The target is BTNL8 isoform 2 from Pongo abelii, a butyrophilin-like protein of the immunoglobulin superfamily. The chain used here may be a single domain of it.

Target sequence: MAFMLILVLSFYKLASGQWQVTGPGKFVQASVGEDAVFSCSLFPETSAEAMEVRFFRNQLHAVVHLYRDGEDWESKQMPQYRGRTELVKDSIAGGHVSLRLKNITPSDIGLYGCWFSSQIYDEEATWELRVAGQENPGGIGLEKKARPGRIERRPETCSGGDSGSRDSSPAALCF

The binder is a nanobody, a single antibody domain that meets its target mainly through three loops, CDR1 to CDR3. Its residues are numbered sequentially along the chain.

Starting binder sequence: DVQLVESGGGLVQPGGSLRLSCAASESLIEYYLMAWYRQGPGEQRELVAVIRDTGKTVYADSVKGRFTISRDNAKNMVYLLMSNLRPEDTAVYYCNRGSRGPWGQGTQVTVSS

The site on the target combines strand residues (Glu52, Arg54, Trp115, Ser117, Asp122, Glu123, Glu124) with loop residues (Leu60, His61, Ser118, Gln119, Ile120, Tyr121). It therefore offers a greasy patch around Ile120, an acidic stretch at 122 to 124, and a mixed area near Arg54 and His61. Both the structures and the trial outcomes below are computed, not measured in a laboratory. Each trial alters the template, meaning the best design so far, and a replacement is kept only if the altered binder is predicted to do better.

Trial 1 combines Leu28Ile/Leu33Asn/Gly101Pro. The predicted effect of this set on binding is detrimental, and the template stays as it is. In the template, the binder's Leu33, in CDR1, sits against the target's Ile120 and Tyr121. Leu28, also in CDR1, only grazes the target's Gln59, and Gly101, in CDR3, has no lasting contact. The model does not settle on a reliable placement for the variant, so its new contacts cannot be read. One plausible factor is polar Asn33 replacing a greasy side chain beside Ile120, but the three replacements are not separated here.

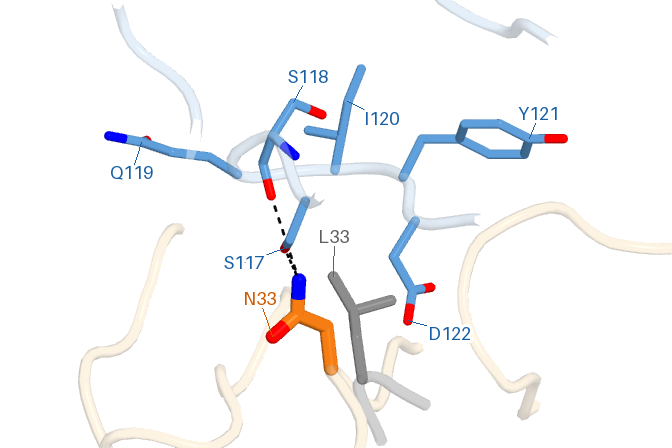
Close-up of the binder's Leu33Asn, with the old side chain gray, the new one orange, and the target's Ser117, Ser118, Gln119, Ile120, Tyr121 and Asp122 in blue. Dashes in these pictures mark polar contacts in a single prediction; only those that persist from model to model count as bonds in the text.

Trial 2 combines Leu28Pro/Tyr31Arg/Ser99Arg. In this model, the set appears to leave the binder much worse at binding the target, so the template is unchanged. The binder's Tyr31, in CDR1, lies against the target's Leu60 and His61. Ser99, in CDR3, lightly touches Asp122 and Glu123, while Leu28 again only brushes Gln59. No trustworthy arrangement emerges for the variant. Arg99 would bring positive charge towards acidic residues, yet any such benefit does not carry the set. Losing the aromatic ring at 31 may contribute, though the blame cannot be divided.

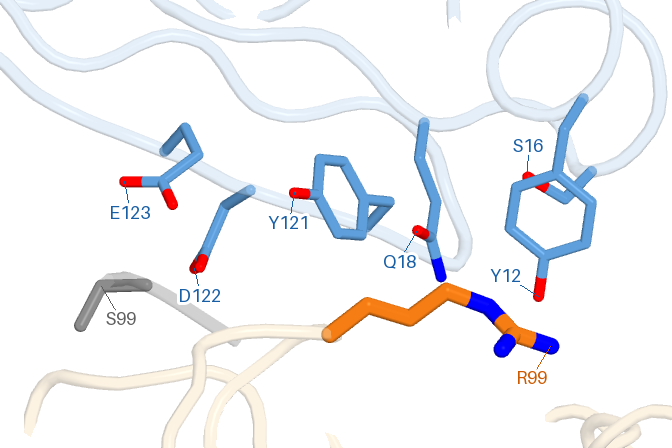
Close-up of the binder's Ser99Arg, laid onto the earlier design's pose, with the target's Tyr12, Ser16, Gln18, Tyr121, Asp122 and Glu123.

Trial 3 evaluates Leu33Gln alone. This binder is predicted to bind far more weakly than the template, which is retained. Here the change is isolated: the binder's Leu33 packs against the target's Ile120 and Tyr121, and the glutamine version has no dependable modelled position. A likely reason is that glutamine puts a polar group where the template's pose offers a largely greasy surface.

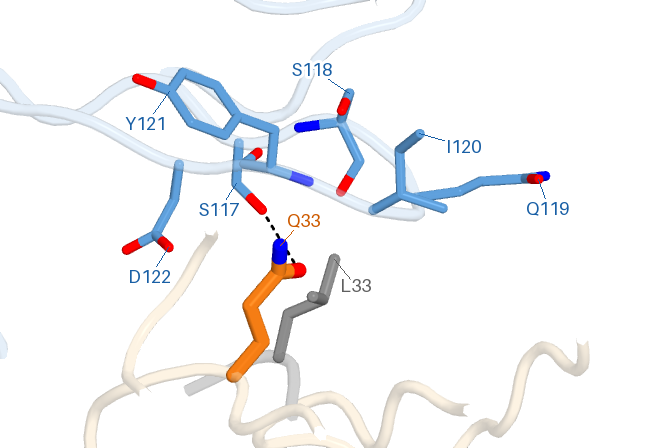
Close-up of the binder's Leu33Gln, with the target's Ser117, Ser118, Gln119, Ile120, Tyr121 and Asp122.

Trial 4 is Val58Ile, in CDR2. The computed call: no real difference, and the template stays. Val58 packs on the target's Ile120. Ile58 keeps that contact and adds Gln119, while the pose shifts and the binder's Arg52 gains a hydrogen bond to the backbone of Gln119. Valine and isoleucine are both greasy and similar in shape, which probably explains why the swap is tolerated. The contacts do not show why the additions bring no predicted gain.

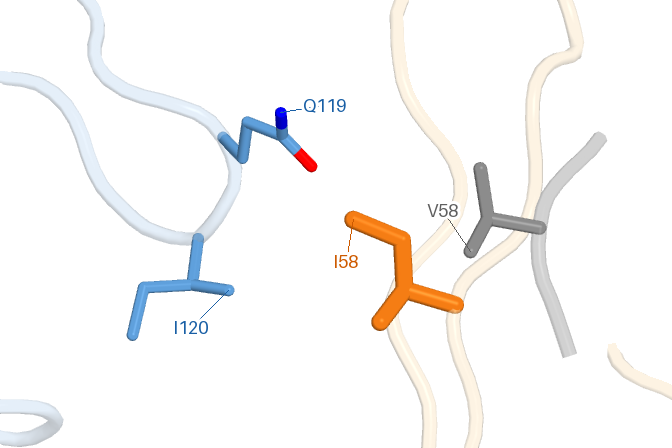
Close-up of the binder's Val58Ile, with the target's Gln119 and Ile120.

Trial 5 is Gly98Ile, in CDR3. The variant's affinity probably sinks below that of the template, which is kept. Gly98 makes only slight contact with the target's Tyr121, Asp122 and Glu123, so little direct binding is at stake in the original residue. The isoleucine variant cannot be placed with confidence. The probable difficulty is bulk: glycine has no side chain, and isoleucine introduces a sizeable one close to the target.

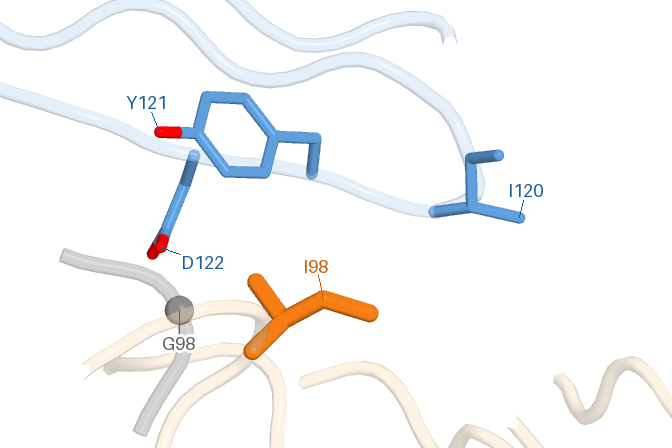
Close-up of the binder's Gly98Ile, with the target's Ile120, Tyr121 and Asp122.

Trial 6 combines Val50Met/Arg52Leu/Val58Leu, all in CDR2. In silico, the set should lower affinity for the target by a large margin, and the template does not move. Val50 and Val58 both rest on the target's Ile120. The binder's Arg52 forms a salt bridge with the target's Glu52 and hydrogen bonds to Ser117 and to the backbone of Ser118. Leucine at 52 can offer neither the charge nor the hydrogen bonds, which is a reasonable suspect. Still, the set is tested only as a whole, and its modelled pose is unreliable.

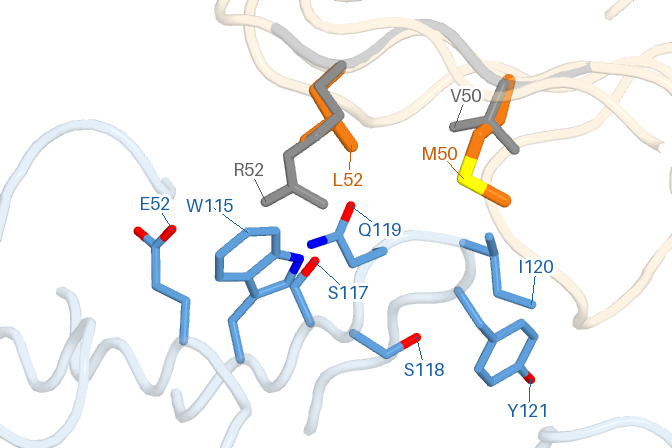
Close-up of the binder's Arg52Leu and Val50Met, laid onto the earlier design's pose, with the target's Glu52, Trp115, Ser117, Ser118, Gln119, Ile120 and Tyr121.

Trial 7 combines Tyr32Gln/Leu33Asn/Arg52Lys. The effect of this set on binding is predicted to be favorable, so all three replacements enter the template. The binder now adopts a different pose. Tyr32, in CDR1, had packed on the target's Leu60, Trp115 and Glu124 and hydrogen-bonded to Glu124; Gln32 keeps only Leu60. Leu33 had faced Ile120 and Tyr121; Asn33 instead packs on Trp115 and hydrogen-bonds to Ser117. Lys52 gives up the salt bridge with the target's Glu52 but keeps both hydrogen bonds, to Ser117 and to the backbone of Ser118. A polar Asn33 probably suits its new neighbor Ser117 better than it would suit the greasy surroundings of the old pose. The gain belongs to the combination, since no trial isolates its parts.

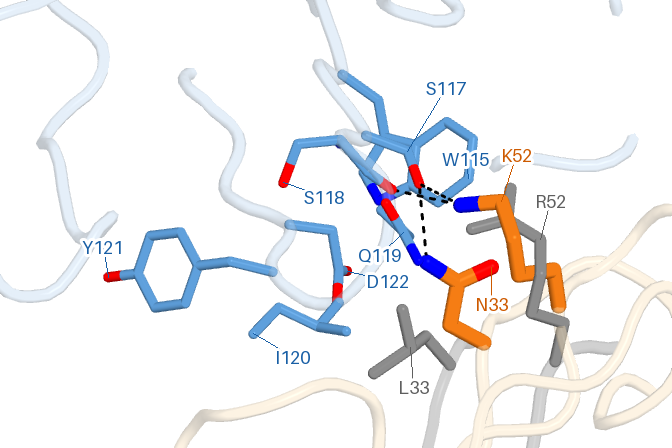
Close-up of the binder's Arg52Lys and Leu33Asn, with the target's Trp115, Ser117, Ser118, Gln119, Ile120, Tyr121 and Asp122.

Trial 8 combines Leu28Tyr/Lys52Thr/Asp53Tyr. In this model, the set appears to leave the binder far worse at binding the target, and the template from trial 7 stands. In that template, Leu28 barely meets the target's Gln59 and His61, and Lys52 makes its two hydrogen bonds. Asp53, in CDR2, forms a salt bridge with the target's Arg54 and packs on Trp115, despite lying near the like-charged Glu52. The variant has no reliable pose. Two charged side chains are lost together, which may well matter, but the trial cannot say which replacement does the damage.

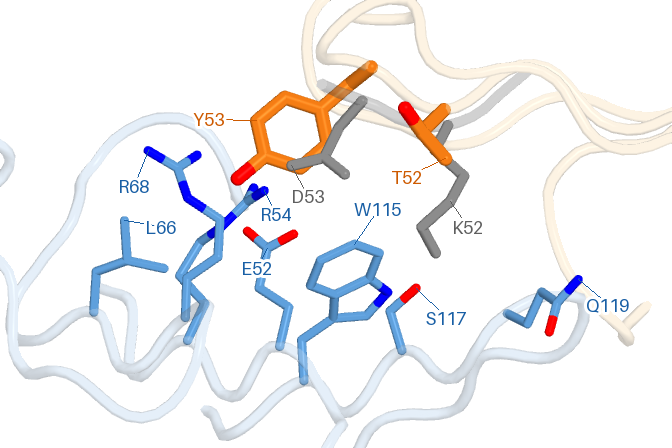
Close-up of the binder's Asp53Tyr and Lys52Thr, laid onto the earlier design's pose, with the target's Glu52, Arg54, Leu66, Arg68, Trp115, Ser117 and Gln119.

Trial 9 evaluates Arg100Ser, in CDR3. This binder is predicted to bind far more weakly than the template, which remains in place. Arg100 forms salt bridges with the target's Asp122, Glu123 and Glu124. Serine is small and uncharged, so it cannot replace that attraction to an acidic cluster, and this is the likely cause. The model gives no firm position for the variant.

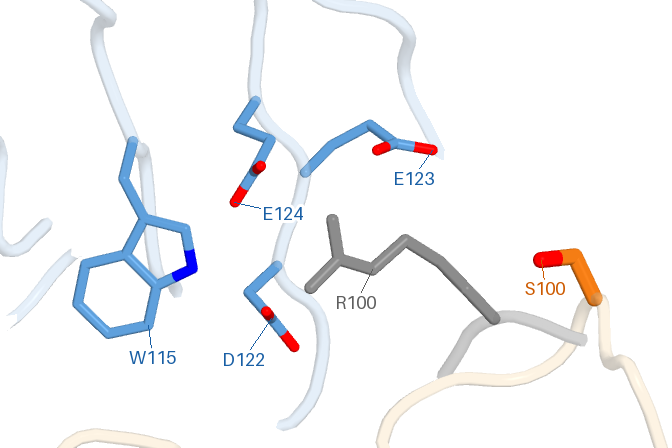
Close-up of the binder's Arg100Ser, laid onto the earlier design's pose, with the target's Trp115, Asp122, Glu123 and Glu124.

Trial 10 is Lys52Asn. The computed call: much worse, with the template retained. Lys52 hydrogen-bonds to the target's Ser117 and to the backbone of Ser118. Asparagine is also polar and able to hydrogen-bond, so polarity alone seems insufficient here. It is shorter and carries no charge, and either loss could account for the result. The variant's own contacts are too uncertain to decide.

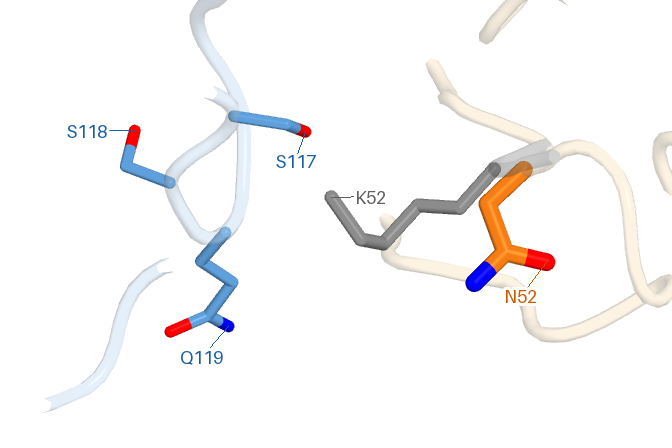
Close-up of the binder's Lys52Asn, laid onto the earlier design's pose, with the target's Ser117, Ser118 and Gln119.

Trial 11 combines Asp53Phe/Gly98Tyr/Ser99Asn. The variant's affinity probably sinks far below that of the template, which is unchanged. Asp53 provides the salt bridge to the target's Arg54 and contact with Trp115; Gly98 scarcely reaches Asp122; Ser99 packs on Tyr121. Phenylalanine could still offer a greasy surface to Trp115, but it cannot pair with Arg54's charge. That may be part of the problem, alongside added bulk in CDR3. The pose is unresolved and the contributions stay entangled.

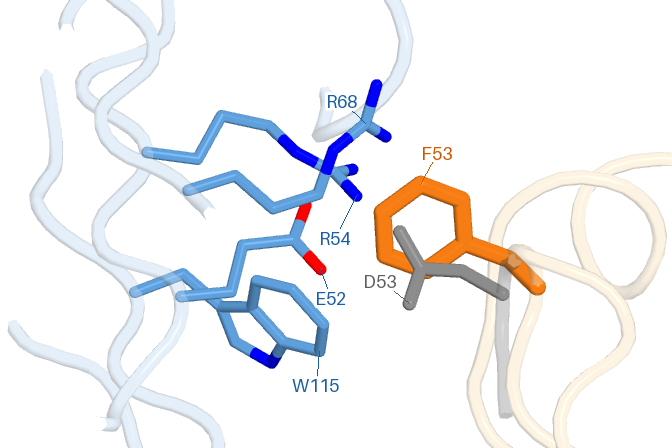
Close-up of the binder's Asp53Phe, laid onto the earlier design's pose, with the target's Glu52, Arg54, Arg68 and Trp115.

Trial 12 is Ser99Arg on its own. In silico, it should lower affinity for the target sharply, so the template keeps Ser99. That serine packs on the target's Tyr121, close to the acidic stretch. Positive charge might seem welcome there, yet the prediction goes the other way. The size of arginine is the more likely obstacle, although without a confident pose this remains an inference.

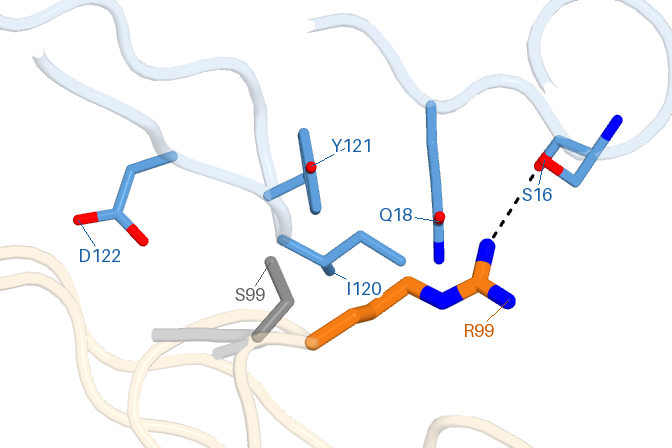
Close-up of the binder's Ser99Arg, with the target's Ser16, Gln18, Ile120, Tyr121 and Asp122.

Trial 13 is Leu28Tyr on its own. Its effect on binding is predicted to be favorable, and Tyr28 joins the template. Leu28 had only a marginal touch on the target's Gln59 and His61, whereas Tyr28 packs properly on His61. The pose also shifts, and the binder's Ser99 gains a hydrogen bond to the backbone of the target's Asp122. An aromatic side chain is a natural partner for the histidine ring, which probably helps. The same replacement also appears in trial 8, so that set's poor result need not be laid on Tyr28.

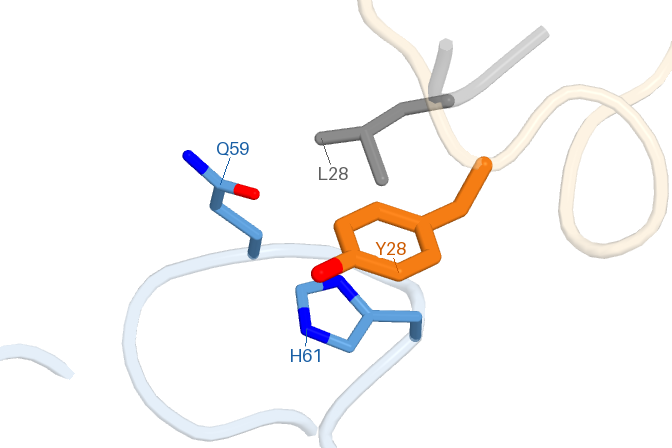
Close-up of the binder's Leu28Tyr, with the target's Gln59 and His61.

Trial 14 combines Tyr28Ile/Tyr31Ser/Asp53Tyr. In this model, the set appears to leave the binder far worse at binding the target, and the template is kept. Ile28 loses steady contact with the target. Ser31 still packs on His61 but loses the hydrogen bond that Tyr31 makes through its backbone to Arg54. Tyr53, by contrast, hydrogen-bonds to the target's Glu52, Arg54 and Arg68 and packs on Glu52, Arg54 and Trp115. As the pose shifts, Asn33 gains a hydrogen bond to Asp122, while Lys52 packs on Gln119 but loses its bond to Ser117. Losing two aromatic rings near His61 may outweigh the gains, but the contacts alone do not settle the matter.

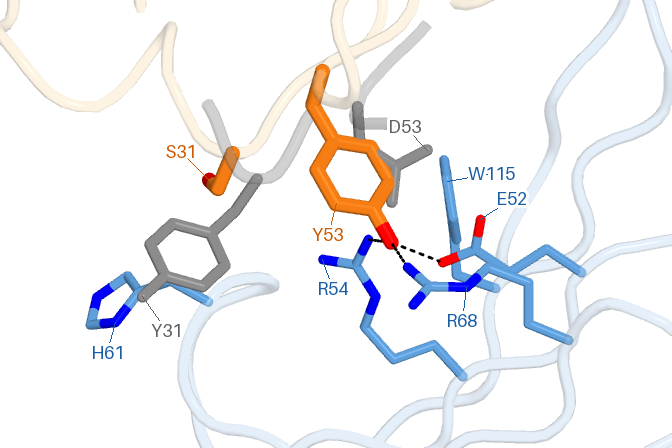
Close-up of the binder's Asp53Tyr and Tyr31Ser, with the target's Glu52, Arg54, His61, Arg68 and Trp115.

Trial 15 evaluates Tyr31Lys. This binder is predicted to bind far more weakly than the template, which keeps its tyrosine. Tyr31 packs on the target's His61 and hydrogen-bonds through its backbone to Arg54. Lysine has no aromatic ring to set against His61, a likely reason for the decline, and it also brings positive charge near Arg54. The model offers no dependable pose from which to check this.

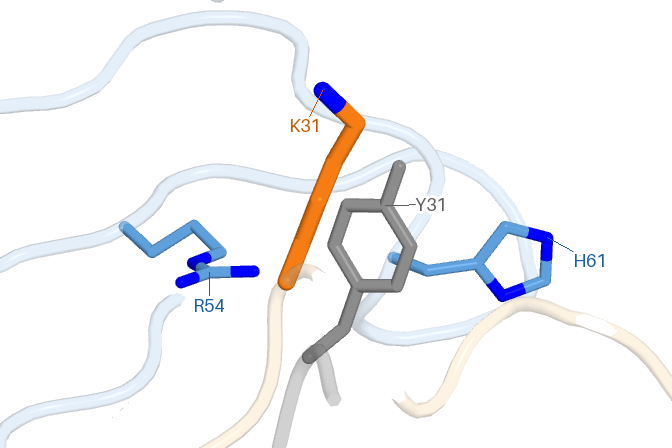
Close-up of the binder's Tyr31Lys, with the target's Arg54 and His61.

The overall best is therefore the design from trial 13, which differs from the start by Leu28Tyr/Tyr32Gln/Leu33Asn/Arg52Lys. It is predicted to be far better than the starting binder, and its modelled interface carries moderate confidence.

Final binder sequence: DVQLVESGGGLVQPGGSLRLSCAASESYIEYQNMAWYRQGPGEQRELVAVIKDTGKTVYADSVKGRFTISRDNAKNMVYLLMSNLRPEDTAVYYCNRGSRGPWGQGTQVTVSS

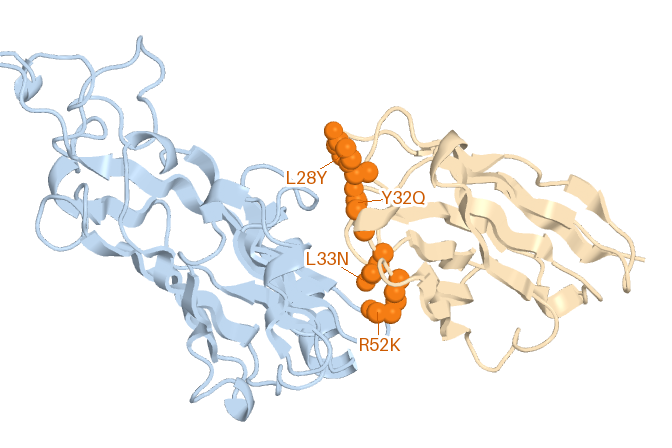
The whole final complex, with the target pale blue, the binder pale orange, and the side chains that differ from the start shown as orange spheres.

What does this target want from a binder? In CDR1, the predictions favor aromatic side chains at 28 and 31, both facing the target's His61. Tyr28 is supported by a trial of its own, and every replacement of Tyr31 accompanies a large predicted loss, including lysine alone. Asn33 suits the final pose, where it meets Trp115 and Ser117, but it arrives together with Gln32 and Lys52, so its separate value is unknown.

In CDR2, position 52 favors a long, basic side chain that reaches Ser117 and Ser118; asparagine alone is predicted to be far worse. An acidic residue at 53 pairs with the target's Arg54, and sets that remove it do badly, though it is never tested alone. Near Ile120, greasy residues at 47, 50 and 58 fit the modelled surface. Only at 58 is a swap isolated, with valine and isoleucine about equal.

In CDR3, the predictions favor arginine at 100 against the acidic stretch, a small serine at 99, and glycine at 98. What to avoid, then, is removing the positive charge at 100, shortening the side chain at 52, or adding bulk at 98 and 99, even when the added bulk carries a seemingly helpful charge.